An arginine on a strand of the target, paired with two aspartates of an antibody light chain, was the most distinctive residue of this site. The target was a Roadblock/LC7 domain-containing protein from Chloroflexota, possibly one domain of it, and the binder was an antibody Fv. All structures and outcomes here were computed, and none was tested by experiment.

Target sequence: MSQLHQLVPLSDEMRGAQFTAFLGGPVPDGVRLGRYPTADEIRAAFGRLNESVRHMVQDKSGKSWSLAVMDGAHEALRIDARLRGQTEMLFTVSGDRHLLEALVAQLPRNCGSFLIMTDGQNPVIVTAEG

Starting Fv: VH: QVQLQESGPGLVAPSQSLSITCTVSGFSLTDYIVNWVRQPPGKGLEWLGMIYGDGATSYNSALKSRLSISKDNSKSQVFLKMNSLHTDDTARYYCARMDVSSFGYWGQGTTVTVSS VL: DIVLTQSPASLSASVGETVTITCRASGNIGYLLAWYQQKQGKSPQLLVYYADDLADGVPSRFSGSGSGTQYSLKINSLQPDDFGSYYCQHSFSDRTFGGGTKLEIK

The two are predicted to dock like this:
């Protein structure tokens, strides 16, 4: 099922925190961000799931990129990364939530944990274990 | 310099097939999605479909049964084919390069008239 | 499927006025919205992407806003060159356009 998600890397000090969904809005001031995975790290994580990346686009400034995995004619998962300000990236994701959770679990361990907010559902935290 | 240019048949009879070529320069078709959009005279823009760098395709669900998009990376060409033409398919046809999430570069478009 | 509803379908305004065009999505599209300007006889041109980022070369009197299902394009201090049609487009699931808004200068 294709759904709207937001993916937010969390710093280690956010372990055990409780979150109210803020999907589609700014990241609240109390949320401390972790390290953002690169497009190459996400591609590698998809490779560990036997998913091949079909598309990768980056603008010339490096401020934005998009990465998708296909299921036939449909995007099973697409990640749009957009730099906000100097250091914060907005990760907007469309696609299947279970695939997104599986992808996060395959990211390098030094990425730590991620908040996944899904339209119409409670947020969850998933830890990178790659 | 990024450029896209459409070339099509101009006039086509109903029930026949339409073939349009988008020739690109300044970028590799393996790196970018190319989209097809049409605009009937005096009407709005209608997204038709797209082709990914690896050749995967996605189509407007209302037109999917009649559309086929393909490409030749070595010739820098993207192809649109539409079968079973109606007079309602009369439009200006555009190709556009997708820049991350939006269409930053468009061709001039080519007009196709479907008339007996 | 996400449907985009633009309003108004047309409007007339005078040079120097401020106008606002809206785009409503049938479901949450999470900033994945762009605005295009199309002048008579020309190809569309990107104005705004990700709801509120101006494309290169677009005058600062244009601004986009919104989130979730409600988005707007605002044109401050309307100029004669702003005459034409405006389209919103989402990139959440497919790449469909809104129905358009024709802006006529009084």
């Amino acid at each position: 099922m294709s759904q709207l998600h937001q993916l937010v890397p969390l710093s280690d000090e956010m372990r055990g925190a409780q979150f109210t969904a803020f999907l589609g809005g700014p990241v609240p001031d109390g949320v401390r961000l972790g390290r953002y995975p690169t497009a190459d790290e996400i591609r590698a994580a998809f490779g560990r799931l036997n998913e091949s990346v079909r598309h990768m686009v980056q603008d010339k400034s490096g401020k934005s990129w998009s990465l998708a995995v296909m299921d036939g004619a449909h995007e099973a998962l697409r990640i749009d990364a957009r730099l906000r300000g100097q250091t914060e990236m907005l990760f907007t994701v469309s696609g299947d939530r279970h695939l997104l959770e599986a992808l996060v679990a395959q990211l390098p361990r030094n990425c730590g944990s991620f908040l996944i907010m899904t339209d119409g559902q409670n947020p969850v935290i998933v830890t990178a274990e790659g | 310099q990024v450029q896209l240019q459409e070339s099509g048949p101009g006039l086509v009879a109903p029930s026949q097939s339409l073939s349009i070529t988008c020739t690109v320069s300044g970028f590799s078709l393996t790196d970018y999605i190319v989209n097809w959009v049409r605009q009937p005279p005096g009407k709005g823009l209608e997204w038709l479909g797209m082709i990914y760098g690896d050749g995967a395709t996605s189509y407007n669900s209302a037109l999917k049964s009649r559309l086929s998009i393909s490409k030749d990376n070595s010739k820098s060409q993207v192809f649109l084919k539409m079968n079973s033409l109606h007079t309602d398919d009369t439009a200006r046809y555009y190709c556009a390069r997708m820049d991350v999430s939006s269409f930053g570069y468009w061709g001039q478009g080519t007009t196709v008239t479907v008339s007996s | 499927d996400i449907v985009l509803t633009q309003s108004p379908a047309s409007l007339s305004a005078s040079v120097g006025e401020t106008v606002t065009i809206t785009c409503r999505a049938s479901g949450n599209i999470g900033y994945l919205l762009a605005w295009y300007q199309q002048k008579q006889g020309k190809s569309p041109q990107l104005l705004v992407y990700y709801a509120d980022d101006l494309a290169d070369g677009v005058p600062s009197r244009f601004s986009g806003s919104g989130s979730g299902t409600q988005y707007s394009l605002k044109i401050n201090s309307l100029q004669p060159d702003d005459f034409g049609s405006y389209y919103c487009q989402h990139s959440f699931s497919d790449r469909t356009f809104g129905g358009g808004t024709k802006l006529e200068i009084k």

H: and L: mark the binder's heavy and light chains, each numbered sequentially, and residues without a prefix belong to the target. The heavy chain initially lay against Arg54, His55, Val57 and Glu75, while the light chain met Leu4, Gly24, Asp80 and that arginine, Arg82. Each step was compared with the reference, the best design up to then.

## Step 1: L:Ile29

Swapping L: isoleucine 29 to phenylalanine came out far behind in the prediction. This CDR-L1 isoleucine had only grazed Leu4, and the variant could not be placed reliably. So slight a contact hardly explains the loss, but the ring may have distorted the loop.

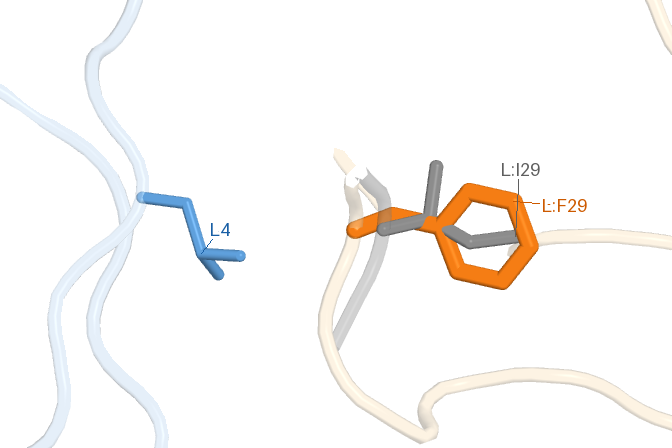
L: isoleucine 29 to phenylalanine near Leu4, with the old side chain gray, the new one orange and the target blue. Only one of the repeated predictions is pictured each time, with dashes for its possible hydrogen bonds; the text follows the consensus of the predictions, so the two can differ.

## Step 2: H:Ser58, L:Asn28 and L:Gly30

Together, H: serine 58 to histidine, L: asparagine 28 to valine and L: glycine 30 to phenylalanine made binding much less likely, by the model. H:Ser58 had brushed Ala73, L:Asn28 had rested against Leu4 and Asp119, and L:Gly30 had skimmed Leu4 and Thr92. No dependable complex emerged. Crowding by the phenylalanine was plausible, but no swap could be blamed individually.

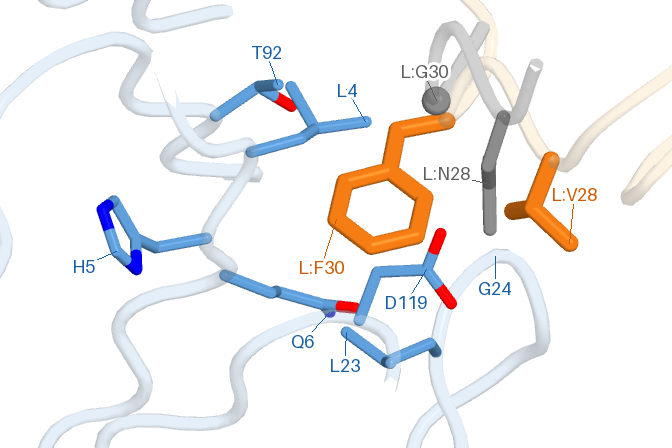
L: glycine 30 to phenylalanine and L: asparagine 28 to valine, near Leu4, Thr92 and Asp119.

## Step 3: H:Gly53

The swap of H: glycine 53 to aspartate was predicted to stabilize the complex, and it entered the reference. Glycine had made no lasting contact from CDR-H2, whereas aspartate just reached His55 and Met56. A polar group beside the histidine may have helped, although such light contact explained little.

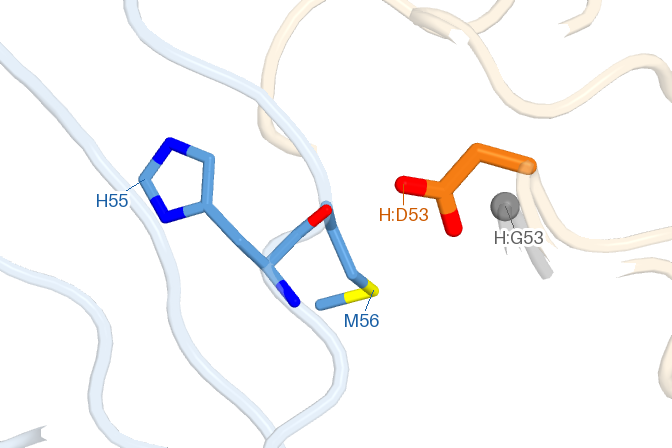
H: glycine 53 to aspartate beside His55 and Met56.

## Step 4: H:Val100

Changing H: valine 100 to threonine left the prediction about level, and valine stayed. From CDR-H3 it had covered Val57, Gln58, Asp59, Ser64 and Trp65. Threonine, similar in shape but bearing a hydroxyl, kept Trp65 and hydrogen-bonded to Ser64, while H:Asp53 gained a bond to His55. The polar gains apparently offset the reduced packing.

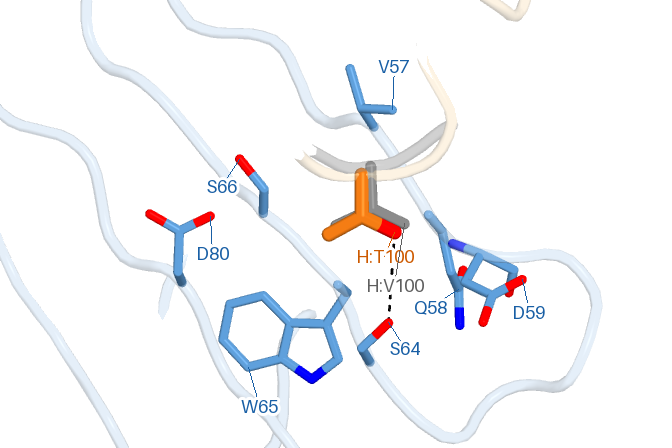
H: valine 100 to threonine among Val57, Ser64 and Trp65.

## Step 5: L:Asp53

With L: aspartate 53 to glutamine, predicted binding hardly moved, and the reference stood. A CDR-L2 salt bridge to Arg82 gave way to faint contact with Arg82 and Leu83, and L:Tyr50 settled against Ser64. The bridge seemed dispensable, perhaps because L:Asp52 also paired with that arginine.

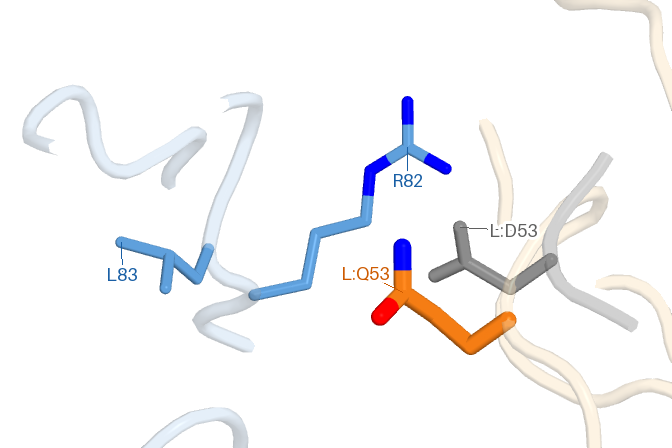
L: aspartate 53 to glutamine near Arg82 and Leu83.

## Step 6: L:Asn28

Taking L: asparagine 28 to tryptophan was computed to be strongly unfavorable. Asparagine had fitted against Leu4 and Asp119, but the variant had no trustworthy binding mode. The large indole probably lacked room there.

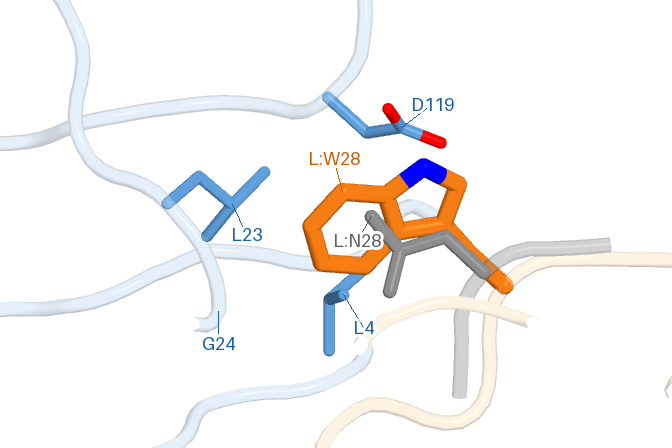
L: asparagine 28 to tryptophan, laid onto the earlier design's pose, near Leu4, Leu23, Gly24 and Asp119.

## Step 7: H:Tyr32 and L:Ile29

The pair H: tyrosine 32 to serine and L: isoleucine 29 to aspartate fell far behind the reference in the prediction. The CDR-H1 tyrosine had leaned on Val57, the isoleucine lightly on Leu4, and the model now found no convincing placement. Either removing the ring or putting charge at a hydrophobic position could have been responsible.

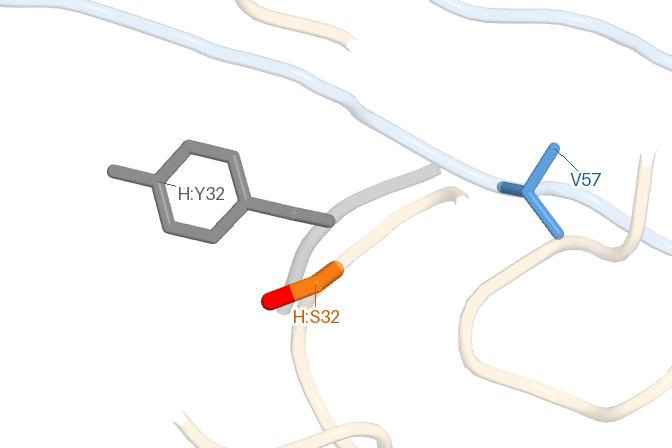
H: tyrosine 32 to serine beside Val57.

## Step 8: L:Phe92

Swapping L: phenylalanine 92 to leucine was computed to be roughly neutral and was not kept. The CDR-L3 phenylalanine had touched Gln3, Leu4 and Ser94, with a backbone hydrogen bond to Arg78. Leucine retained only Leu4, suggesting that this hydrophobic contact was the part that mattered.

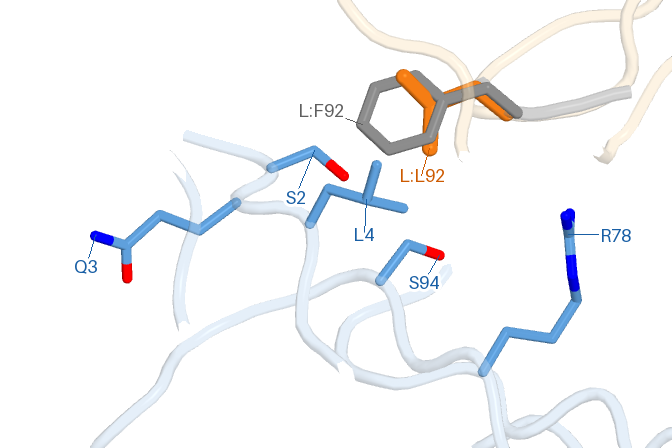
L: phenylalanine 92 to leucine among Gln3, Leu4, Arg78 and Ser94.

## Step 9: H:Ala56

The model rated H: alanine 56 to aspartate about as likely to bind as the reference, which was retained. Alanine had no steady partner, while aspartate formed a salt bridge with Arg54, and L:Tyr50 gained contact with Ser64. Since H:Asp54 already served that arginine, another carboxylate may barely have repaid the cost of shedding water.

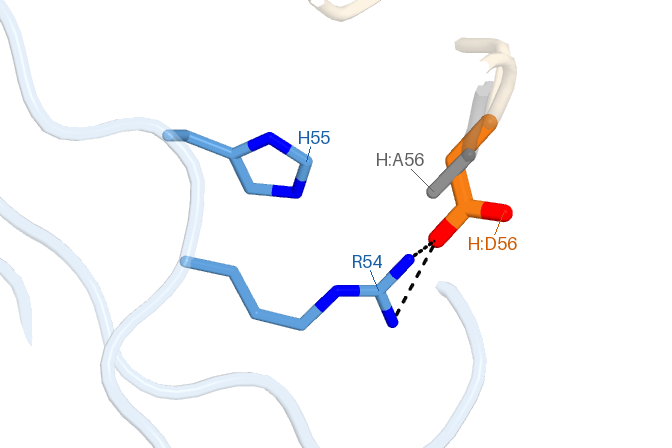
H: aspartate replacing alanine 56 near Arg54 and His55.

## Step 10: H:Val100, L:Tyr31 and L:Asp53

Combining H: valine 100 to threonine, L: tyrosine 31 to phenylalanine and L: aspartate 53 to glycine came out ahead in the prediction, and all were carried forward. H:Thr100 kept Val57, Ser64 and Trp65, lost Gln58 and Asp59, and made backbone hydrogen bonds to Ser66 and Arg78. L:Phe31 preserved the tyrosine's contacts with Gly24, Gly25 and Leu90 and added Arg84. L:Gly53 gave up the salt bridge to Arg82. Threonine alone had been neutral, so the gain presumably involved the light-chain swaps or the combination.

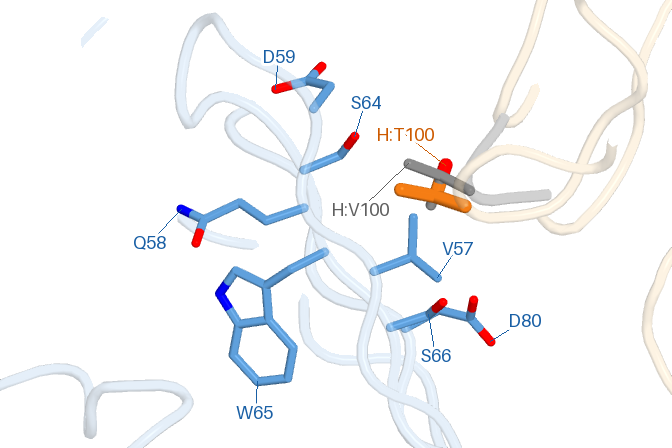
H: valine 100 to threonine near Val57, Ser64, Trp65 and Ser66.

## Step 11: L:Asp52

Changing L: aspartate 52 to methionine was predicted to destabilize the complex severely. The aspartate had formed a salt bridge with Arg82, and its replacement left no credible pose. With L:Asp53 already gone, the swap removed the loop's remaining partner for that charge, a role methionine could not fill.

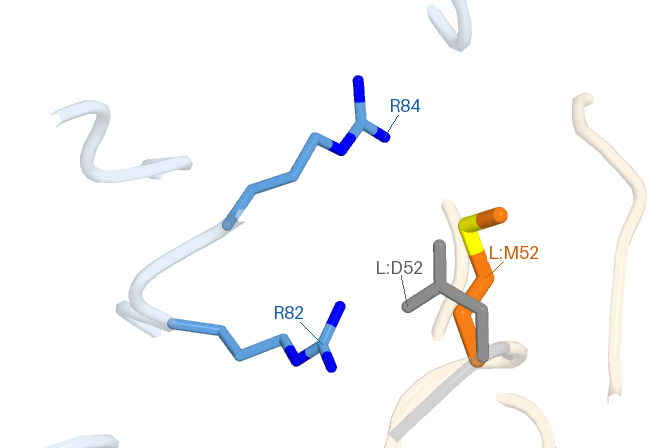
L: aspartate 52 to methionine, laid onto the earlier design's pose, near Arg82 and Arg84.

## Step 12: H:Asp53

The swap of H: aspartate 53 to serine came out behind in the prediction. Aspartate had lain against His55, but serine held no stable contact. H:Tyr32 also lost Val57 and H:Thr100 its backbone bond to Ser66, though L:Phe31 gained Asp80. Like the original glycine, serine was probably too short to engage the histidine.

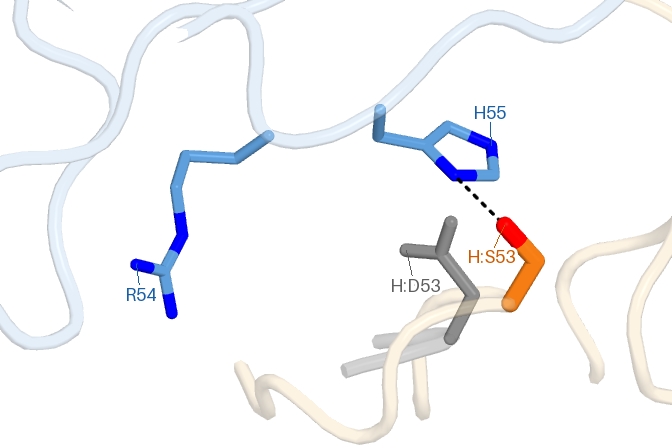
H: aspartate 53 to serine near Arg54 and His55.

## Step 13: L:Gly30

With L: glycine 30 to alanine, the design was more likely to bind, by the model, and became the reference. A glancing contact with Leu4 became firm packing, and the backbone hydrogen-bonded to Thr92. L:Asn28 gained a bond to the Leu23 backbone, L:Asp52 added a salt bridge to Arg84, and L:Gly68 replaced L:Ser67 in bonding to the Gly24 backbone. The methyl group plausibly filled a small gap and steadied the loop.

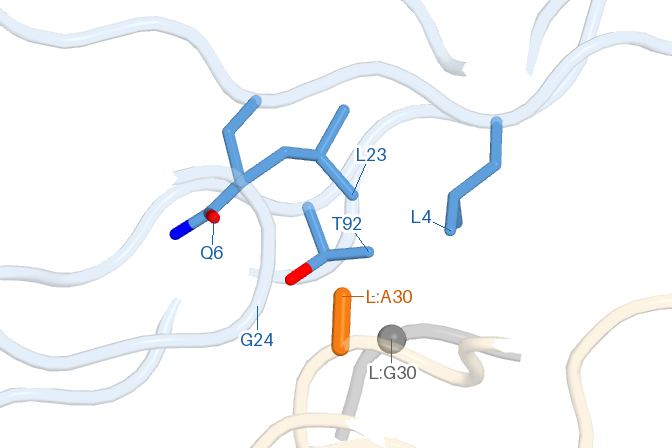
L: glycine 30 to alanine among Leu4, Gln6, Gly24 and Thr92.

## Step 14: H:Tyr52 and L:Ser91

Making H: tyrosine 52 to glycine along with L: serine 91 to valine was computed to be highly unfavorable. The tyrosine had contacted Met70 and Glu75 and hydrogen-bonded to the latter, while the serine's backbone had bonded to Arg78. The variant's position was left uncertain. Losing the ring and hydroxyl was an obvious suspect, but the branched valine could also have interfered.

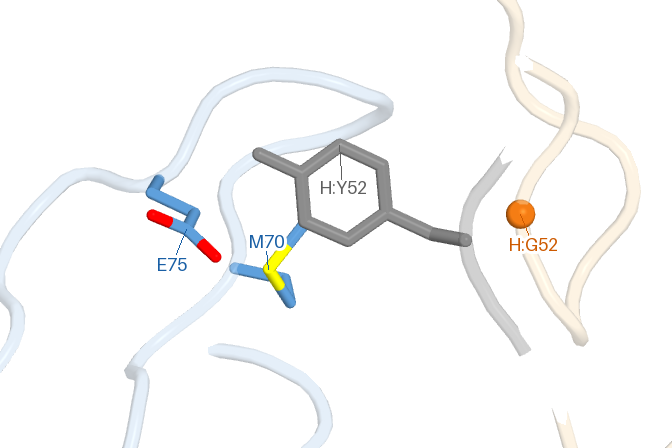
H: tyrosine 52 to glycine beside Met70 and Glu75.

## Step 15: H:Asp53 and L:Arg95

Pairing H: aspartate 53 to glutamate with L: arginine 95 to tyrosine was predicted to stabilize the complex, and both were kept. Aspartate had by now only skirted Arg54 and His55, whereas the longer glutamate lay against His55 and hydrogen-bonded to it. Tyrosine scarcely met Arg78 but removed a positive charge from its vicinity, and H:Ser101 gained hydrogen bonds to Arg78 and Asp80. Better reach and less repulsion may both have contributed.

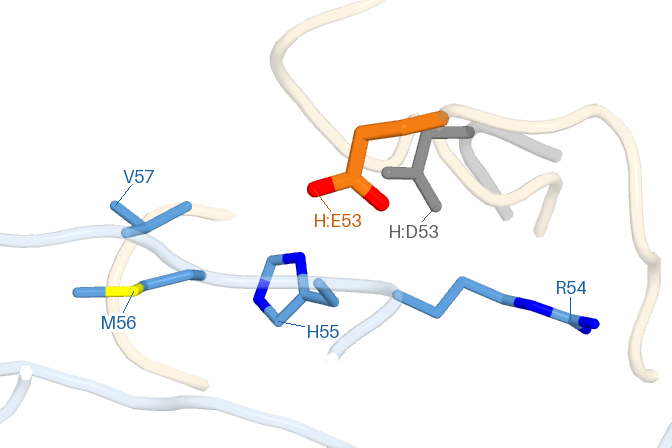
H: aspartate 53 to glutamate near Arg54, His55, Met56 and Val57.

## What the target asked of a binder

The design from step 15 was the best overall, far ahead of the start in the prediction and with a confidently modelled interface. It carried H:Glu53, H:Thr100, L:Ala30, L:Phe31, L:Gly53 and L:Tyr95.

Final Fv: VH: QVQLQESGPGLVAPSQSLSITCTVSGFSLTDYIVNWVRQPPGKGLEWLGMIYEDGATSYNSALKSRLSISKDNSKSQVFLKMNSLHTDDTARYYCARMDTSSFGYWGQGTTVTVSS VL: DIVLTQSPASLSASVGETVTITCRASGNIAFLLAWYQQKQGKSPQLLVYYADGLADGVPSRFSGSGSGTQYSLKINSLQPDDFGSYYCQHSFSDYTFGGGTKLEIK

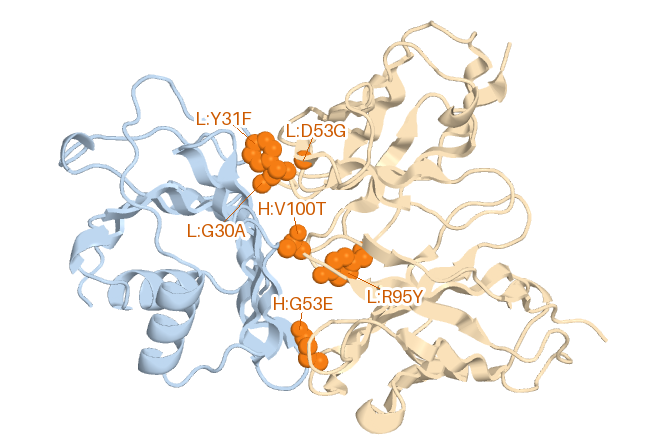
The final complex, with the target pale blue, the binder pale orange and side chains differing from the start as orange spheres.

The predictions favored well-placed acids: L:Asp52 facing Arg82 and Arg84, and aspartate or glutamate at H:53 reaching His55. H:Asp54 paired with Arg54, though it was never varied. Further acids at L:53 and H:56 added little.

Around Leu4 they favored a small alanine at L:30, the original L:Asn28 and L:Ile29, and phenylalanine or leucine at L:92. The best model also had rings at H:32 against Val57, H:52 against Met70 and Glu75, L:31 against Gly24 and Leu90, and L:50 against Asp80 and Arg82, although their individual worth was not isolated. Valine or threonine suited H:100 beside Trp65.

The changes to avoid, by the model, were bulky aromatics at L:28 or L:29, a side chain too short at H:53, and loss of the remaining acid beside Arg82. Less certainly, the predictions also discouraged stripping the heavy-chain tyrosines or keeping positive charge near Arg78.